# Design review: a nanobody against a Eubacterium DUF2442 protein

## The starting design and how it sat

The starting design was a nanobody (VHH) of 116 residues, modelled against a DUF2442 domain-containing protein from Eubacterium. All structures here were predicted, and every binding outcome was inferred from them rather than measured.

Target sequence: MAKIRDVEAKYGYRLLIELDSGNVIYLNLADKVETVRFYDLKDVKLFDEVETDGYSIYWDYKRIVISLSEIFEITSIRHKEEMENKQNAI

Starting nanobody: QVQLQESGGGLVQAGGSLRLSCVASGRSVSDDIMVWFRQAPGKERKFVAAILGSDTEYAESVKGRFTISRDNAKNTVHLQMNSLKPEDTAVYYCHSYDEYTGQEYWGKGTQVTVSS

Predicted structure:
């Protein structure tokens, strides 16, 4: 089971997520902050205050939470749409 | 450049086991985030399990029943599926993602059917 060691907010609604293993996940939430669930994160002051309990990342006393399984899912699904659009030429 | 080929699907009785394999070619995927997704007919594709290096994560519905693993020497990822239920019936897709380049690839999928 993976565990989150640290999370750091980066410019452009990006997050750097370090796992206990030393592996790193770059999570881009730029599209997600346009959705109802994550809209309040457009406020950079709130976005920058991201925290972790080792199994999720959260903001605002856990009102806004993303689990580690969602982190892997979000990263994978978003890039699939970009690749399919680029591959439609053939 | 990466091609992914799944195998190991089939028809199995509830409570049974299957082992899926995903063989990658074209380049090493040892540094990729490797993911299994599944899609039931008429449903959205759903996350099942991921592996990054030795780190693993699972959807809640499969924890304790499924195990993702990798064999980097064979450029292969496995999904061991135990205690299968009819609700596990789906096409299972292998996915690779290189977070440094943004490149990702999908396999064509393998059918898993669990009968009651």
């Amino acid at each position: 089971m993976a565990k989150i060691r640290d999370v750091e907010a980066k410019y452009g609604y990006r997050l750097l997520i370090e796992l206990d293993s030393g592996n790193v996940i770059y999570l881009n939430l730029a599209d997600k902050v346009e959705t109802v669930r994550f809209y309040d994160l457009k406020d950079v002051k709130l976005f920058d205050e991201v925290e972790t309990d080792g199994y999720s990342i959260y903001w605002d006393y856990k009102r806004i939470v993303i689990s580690l399984s969602e982190i892997f899912e979000i990263t994978s699904i978003r890039h699939k749409e970009e690749m399919e659009n680029k591959q439609n030429a053939i | 450049q990466v091609q992914l080929q799944e195998s190991g699907g089939g028809l199995v009785q509830a409570g049974g086991s299957l082992r899926l394999s995903c063989v990658a070619s074209g380049r090493s995927v040892s540094d990729d985030i490797m993911v299994w997704f599944r899609q039931a007919p008429g449903k959205e594709r759903k996350f099942v399990a991921a592996i990054l290096g030795s780190d693993t994560e699972y959807a809640e519905s499969v924890k304790g029943r499924f195990t993702i693993s990798r064999d980097n020497a064979k450029n292969t990822v496995h999904l061991q599926m135990n205690s299968l239920k009819p609700e596990d019936t789906a096409v299972y897709y292998c996915h690779s993602y290189d977070e440094y380049t943004g490149q990702e690839y999908w396999g064509k999928g393998t059918q898993v059917t669990v009968s009651s």

Residues are numbered sequentially along each chain, without an antibody numbering scheme.

The nanobody lay across a helical stretch of the target. Its Ile33 in CDR1, Phe47 in the framework, and Ala50 and Glu57 in CDR2 gathered around target Phe72. Further along, binder Phe37 and His95 met target Ser76, while Tyr97 and Glu104 of CDR3 reached target His79.

CDR2 also engaged the target's N-terminus and nearby strands. Binder Asp55 hydrogen-bonded to target Ser21 and Asn23, binder Leu52 made a backbone hydrogen bond to that same Asn23, and binder Thr56 paired backbone to backbone with target Ala2. From CDR3, Glu99 hydrogen-bonded to the backbone of target Tyr26.

A script chose the mutations. Each candidate was built on the best design so far, called the reference, and compared with it.

## CDR3 beside the end of the helical stretch

The first candidate carried arginine in place of Tyr97 and threonine in place of Tyr100, both in CDR3. Predicted affinity was essentially unchanged, and neither mutation was kept. Tyr97 had rested against target Thr75 and His79, whereas the arginine sat near the like charge of target Arg78. Binder position 100 had no steady partner before or after, and binder Glu99 lost its hydrogen bond to target Tyr26. These changes looked unfavorable, so the contacts did not explain the level outcome.

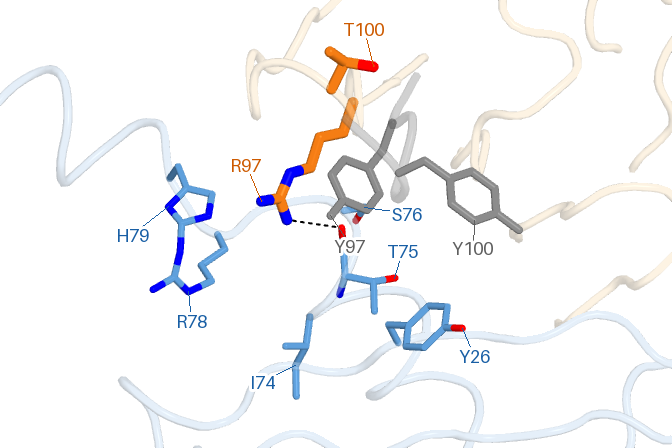
Arginine in place of Tyr97 and threonine in place of Tyr100, with old side chains in gray, new ones in orange, and target residues, including Tyr26, Thr75, Arg78 and His79, in blue. The close-ups each come from a single predicted structure, whose polar contacts are dashed; the discussion ignores those that don't recur across predictions.

## CDR2, from the target's N-terminus to Phe72

With serine in place of Asp55 in CDR2, predicted affinity decreased. The aspartate had lain against target Ala2 and Leu19 while hydrogen-bonding to Ser21 and Asn23, and the serine candidate could not be placed on the target with confidence. Serine can form hydrogen bonds too, but its short hydroxyl side chain probably could not span the same partners.

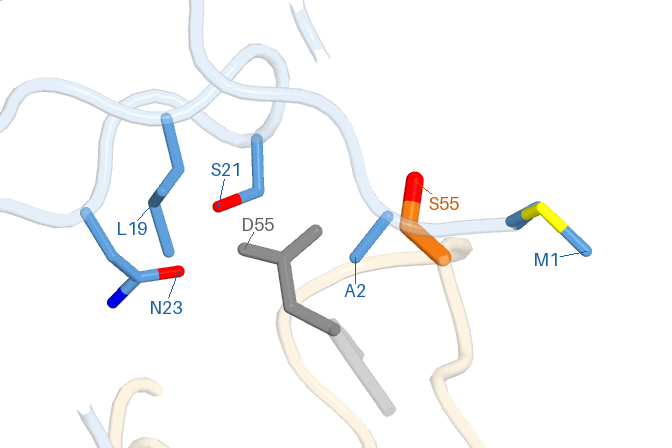
Serine in place of Asp55, with target Ala2, Leu19, Ser21 and Asn23.

Tyrosine in place of Gly53, in the same loop, lowered predicted affinity. The glycine had only grazed target Asn23, and no reliable arrangement of the complex emerged after the mutation. Glycine takes little room and allows backbone angles that other residues resist, and either property may have mattered in this turn.

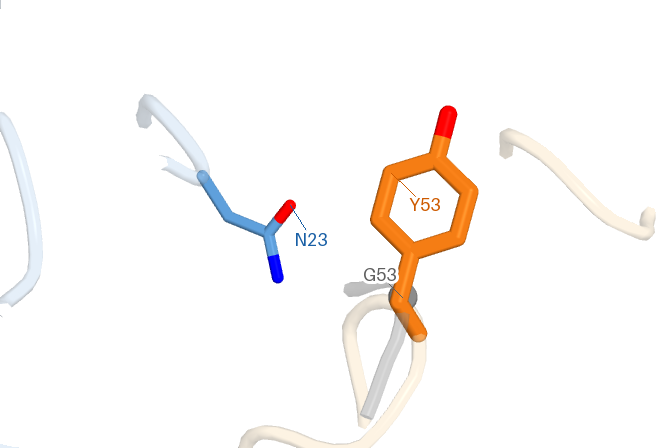
Tyrosine in place of Gly53, beside target Asn23.

The next candidate had arginine in place of Tyr58, at the end of CDR2. Predicted affinity held about level, and the starting design remained the reference. The tyrosine's contact with target Met1 gave way to a faint one between the arginine and target Ser69, suggesting that an aromatic ring against the target's first residue contributed little.

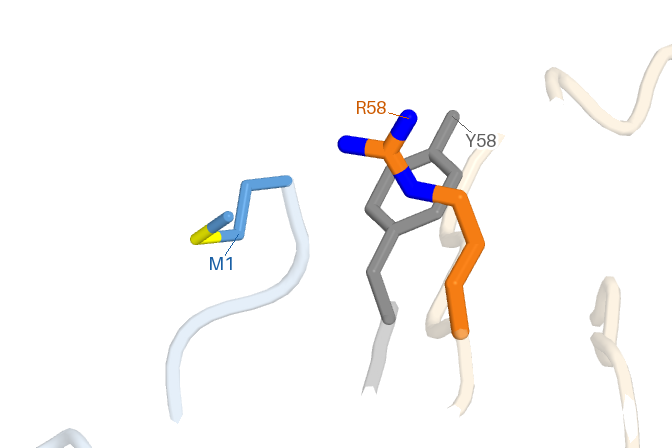
Arginine in place of Tyr58, shown with target Met1.

Putting tyrosine in place of Ala50 in CDR2 brought a decrease in predicted affinity. The alanine's methyl group had sat directly against target Phe72, while the candidate's position on the target was uncertain. With other binder side chains already surrounding that phenylalanine, there was probably no space for another ring.

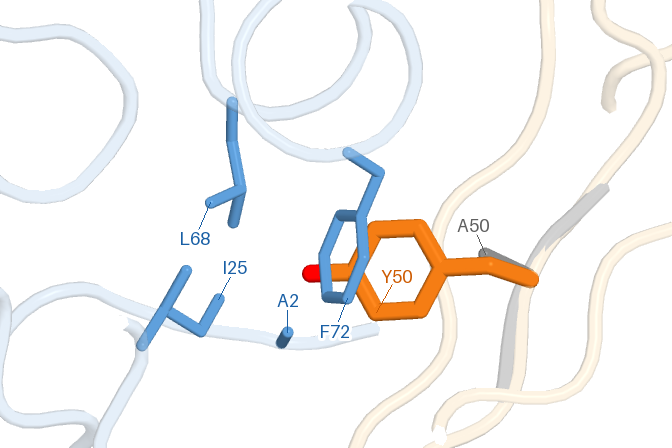
Tyrosine in place of Ala50, overlaid on the reference's pose, with target Ala2, Ile25, Leu68 and Phe72.

When CDR2 carried aspartate in place of Gly53, predicted affinity fell. The glycine's light touch on target Asn23 could not be compared with new contacts, since the modelled complex was unreliable. Aspartate is much smaller than tyrosine and chemically unlike it, so the shared result pointed toward a need for glycine itself.

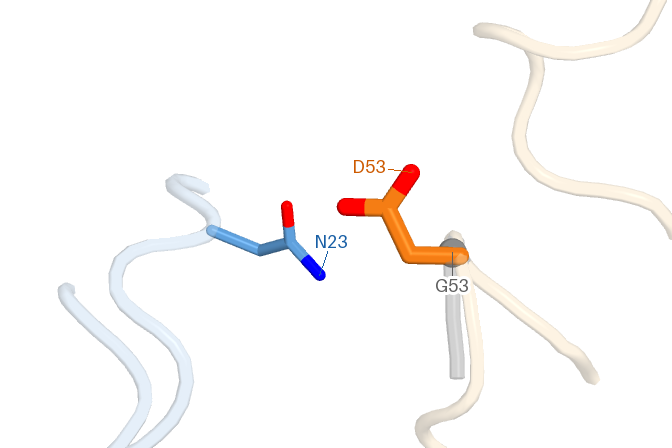
Aspartate in place of Gly53, superimposed on the reference's pose near target Asn23.

## CDR3 and the region around target Arg78

Histidine in place of Glu104, late in CDR3, produced a large increase in predicted affinity, and this candidate became the reference. The glutamate had leaned on target His79, but the histidine lay against target Ser76 and Arg78. Elsewhere, binder Ile33 gained contact with target Thr75. A flat, mostly neutral imidazole can lie along an arginine side chain, and it may have seated the nanobody more closely at the end of the helix. Shape seemed to matter more than charge, since the mutation removed a negative charge near that arginine.

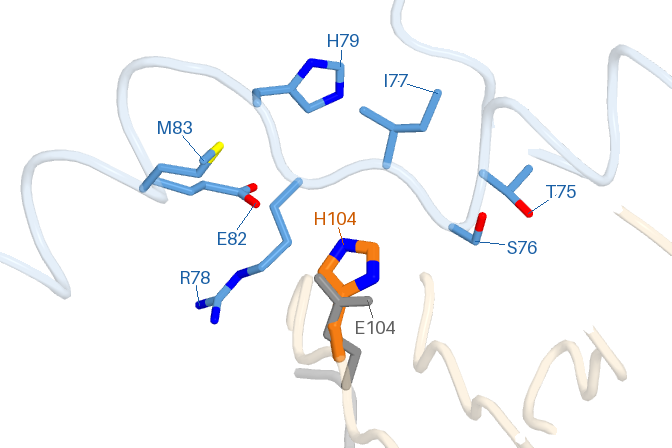
Histidine in place of Glu104, with target Thr75, Ser76, Arg78 and His79 among the residues drawn.

On this new reference, glutamate in place of Gly102 in CDR3 sharply decreased predicted affinity. The glycine had brushed target Glu82, and the glutamate made only marginal contact with target Arg14 and Asn28. Binder Val35 picked up target Ser76, but binder His104 lost target Arg78. The added side chain may have shifted the loop and disturbed the histidine's fit, without finding a firm partner of its own.

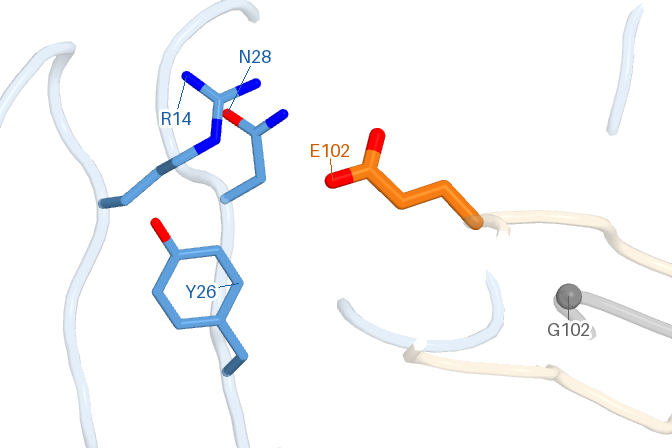
Glutamate in place of Gly102, with target Arg14, Tyr26 and Asn28.

## The target strand from Asn23 to Tyr26

Proline in place of Gly53 in CDR2 was followed by a steep drop in predicted affinity. Where the glycine had skimmed target Asn23, the candidate had no well-defined placement. Proline restricts the backbone more than any other residue, so this agreed with the idea that the turn relied on glycine's freedom, perhaps to position binder Leu52 and Asp55.

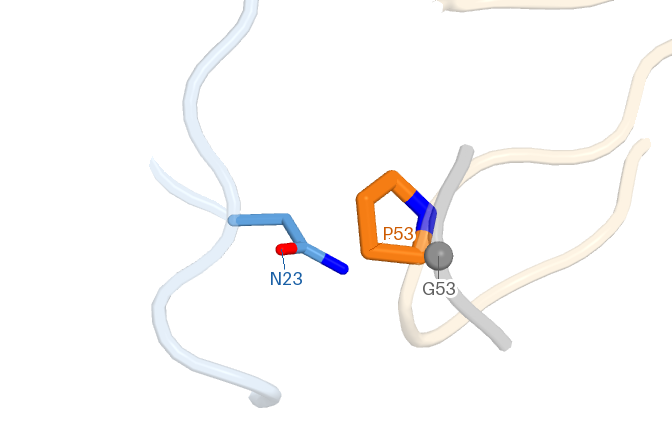
Proline in place of Gly53, laid onto the reference's pose, with target Asn23.

With phenylalanine in place of Glu99 in CDR3, predicted affinity decreased greatly. In the reference, the glutamate touched target Ile25 and Tyr26 and hydrogen-bonded to the Tyr26 backbone. The candidate gave no trustworthy complex. Although those target side chains are largely hydrophobic, the strand's exposed backbone probably needed a polar partner, which a phenyl ring could not supply.

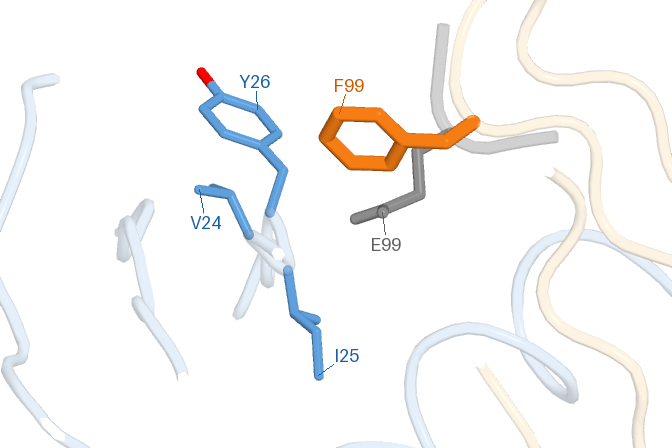
Phenylalanine in place of Glu99, alongside target Val24, Ile25 and Tyr26.

## Target Phe72 and the neighboring polar site

One candidate combined arginine in place of Ala50 in CDR2 with serine in place of Tyr97 in CDR3. Its predicted affinity was far lower. Ala50 had contacted target Phe72 and Tyr97 had contacted target Thr75, but the new contacts could not be established. Crowding by the long arginine would match the earlier tyrosine result at binder position 50. Losing the ring at position 97 could also have contributed, and the two effects were not separated.

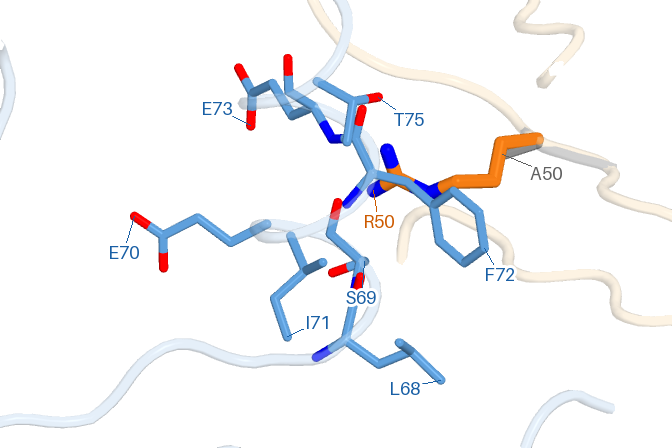
Arginine in place of Ala50, overlaid on the reference's pose, with target residues including Leu68, Ser69, Phe72 and Glu73.

Glutamate in place of Asp55 in CDR2 caused a large decrease in predicted affinity. The mutation kept the charge and added just one methylene group, yet the nanobody no longer settled convincingly on the target. The aspartate's hydrogen bonds to target Ser21 and Asn23 apparently depended on holding the carboxylate at a particular distance from the backbone.

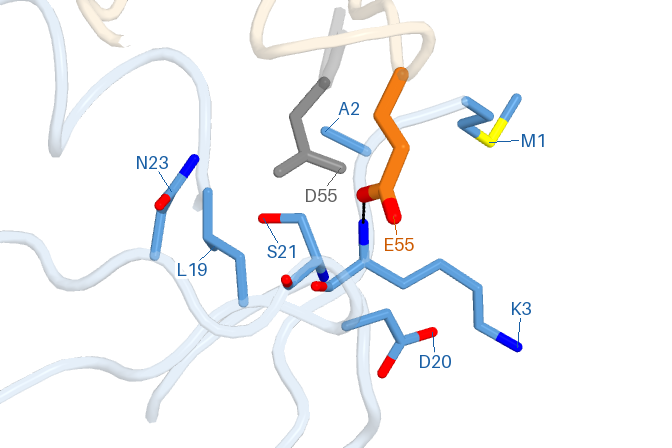
Glutamate in place of Asp55, among target Ala2, Leu19, Asp20, Ser21 and Asn23.

In CDR1, phenylalanine in place of Ile33 reduced predicted affinity by a wide margin. The isoleucine had fitted among target Ile25, Phe72 and Thr75, bridging strand and helix, and its replacement left the binding geometry unresolved. Both side chains are hydrophobic, so the likely difficulty was a larger, rigid ring in a space suited to a branched aliphatic group.

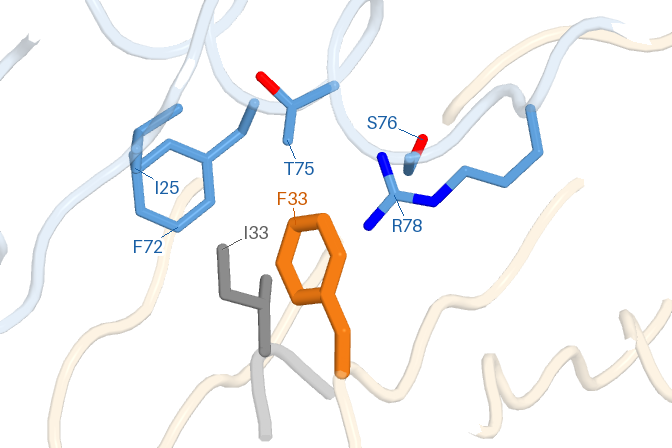
Phenylalanine in place of Ile33, with target Ile25, Phe72, Thr75, Ser76 and Arg78.

For the candidate with aspartate in place of Glu57 in CDR2, predicted affinity dropped heavily. The glutamate had lain against target Leu68, Ser69 and Phe72, and no dependable pose was found with aspartate. Glutamate may have been using its methylene groups on this mostly nonpolar patch. Shortening it would have removed some of that surface and drawn the charge closer in.

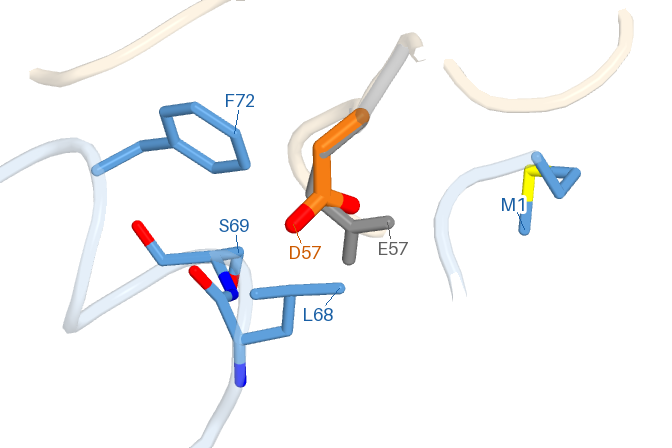
Aspartate in place of Glu57, superimposed on the reference's pose, with target Met1, Leu68, Ser69 and Phe72.

## The CDR3 and CDR2 flanks

Tyrosine in place of His104 in CDR3 strongly decreased predicted affinity. The histidine's contacts with target Ser76 and Arg78 were exchanged for glancing ones with target Glu82 and Met83. Binder Trp106 gained contact with that methionine, but binder Ile33 lost target Thr75. The contacts that had arrived with histidine were thus undone, which suggested that the site favored the compact imidazole over a larger aromatic ring.

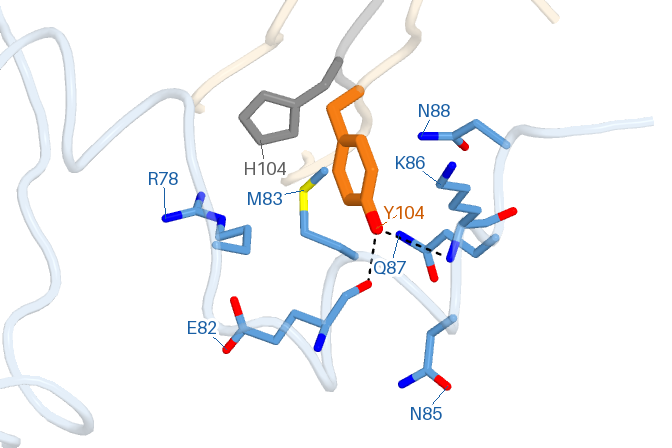
Tyrosine in place of His104, with target residues including Arg78, Glu82 and Met83.

Back in CDR2, histidine in place of Asp55 left predicted affinity far below that of the reference. The complex was too uncertain to show whether anything replaced the hydrogen bonds to target Ser21 and Asn23. Taken with serine and glutamate, this implied that the site needed aspartate's combination of length, shape and hydrogen-bond acceptors.

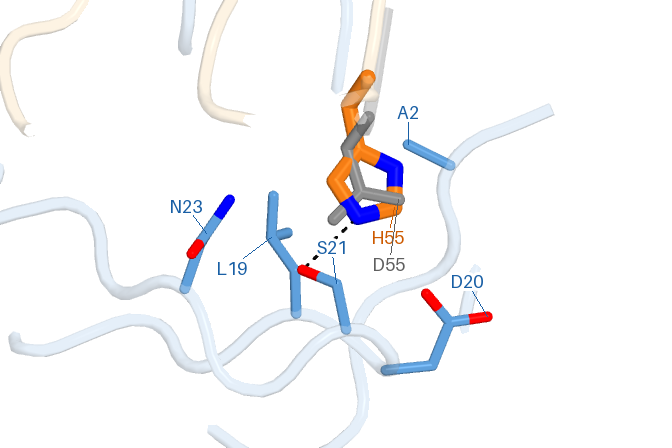
Histidine in place of Asp55, near target Ala2, Leu19, Ser21 and Asn23.

## The helix face and the strand edge

Valine in place of Glu57 came together with leucine in place of Tyr58, both in CDR2. Predicted affinity increased, and the pair joined His104 in a new reference. Valine kept the glutamate's contacts with target Leu68, Ser69 and Phe72, while leucine had only a slight touch on target Met1, where the tyrosine had rested. Binder Leu52 also gained contact with target Phe72.

A nonpolar side chain at binder position 57 plausibly suited this patch better than a charged one, which would explain why short valine was accommodated and short aspartate was not. Neither mutation was tested alone, however, so the gain belonged to the pair.

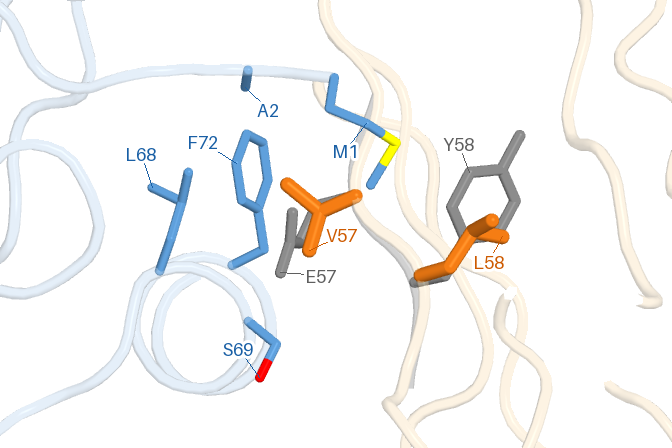
Valine in place of Glu57 and leucine in place of Tyr58, with target Met1, Ala2, Leu68, Ser69 and Phe72.

Glutamine in place of Glu99 in CDR3 raised predicted affinity, and the mutation was kept. The glutamate had touched target Ile25 and hydrogen-bonded to the backbone of Tyr26. Glutamine bonded to the backbones of both target Val24 and Tyr26, and lay against Tyr26. An amide can donate as well as accept hydrogen bonds, so it probably matched the strand's carbonyl and NH groups better than a carboxylate, which only accepts, or a phenyl ring, which offers no such pairing.

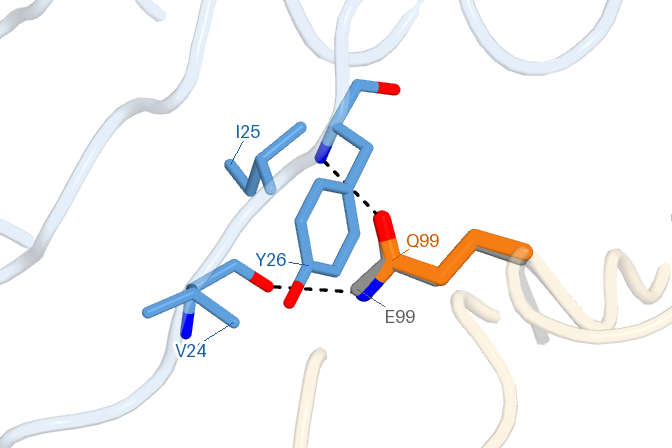
Glutamine in place of Glu99, alongside target Val24, Ile25 and Tyr26.

## The whole interface

The glutamine candidate was the best design overall. It carried valine in place of Glu57, leucine in place of Tyr58, glutamine in place of Glu99 and histidine in place of Glu104. Its predicted affinity was far higher than that of the starting design, and its interface was modelled with confidence.

Final nanobody: QVQLQESGGGLVQAGGSLRLSCVASGRSVSDDIMVWFRQAPGKERKFVAAILGSDTVLAESVKGRFTISRDNAKNTVHLQMNSLKPEDTAVYYCHSYDQYTGQHYWGKGTQVTVSS

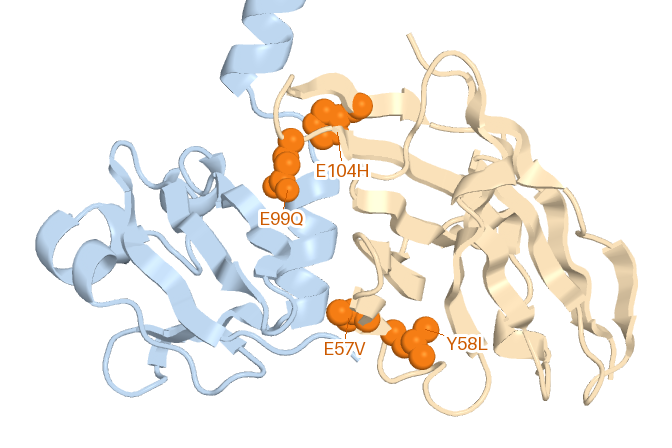
The final complex, with the target in pale blue, the nanobody in pale orange and the side chains that differ from the start as orange spheres.

## What this target wanted from a binder

The predictions favored a close-fitting, nonpolar surround for target Phe72, made of binder Ile33, Phe47, Ala50, Leu52 and Val57. A branched aliphatic side chain suited position 33, and a very small one suited position 50. Valine at 57 was favored in company with leucine at 58, a position that had also tolerated arginine. Further along, binder Phe37, His95 and Tyr97 covered target Glu73, Thr75 and Ser76. Histidine at binder position 104, against target Ser76 and Arg78, gave the largest predicted gain of any step.

On the strand side, the predictions favored precisely placed polar groups: aspartate at binder position 55 for target Ser21 and Asn23, and glutamine at binder position 99 for the backbone of target Val24 and Tyr26. The backbone hydrogen bonds of binder Leu52 and Thr56 were present in both the starting and final designs.

The changes to avoid in the binder, as far as these predictions went, were extra bulk at 33 or 50, substitutes for Asp55, aspartate at 57, phenylalanine at 99 and tyrosine at 104. They also favored keeping binder Gly53 and Gly102, which made little contact with the target but lost predicted affinity with every replacement tried.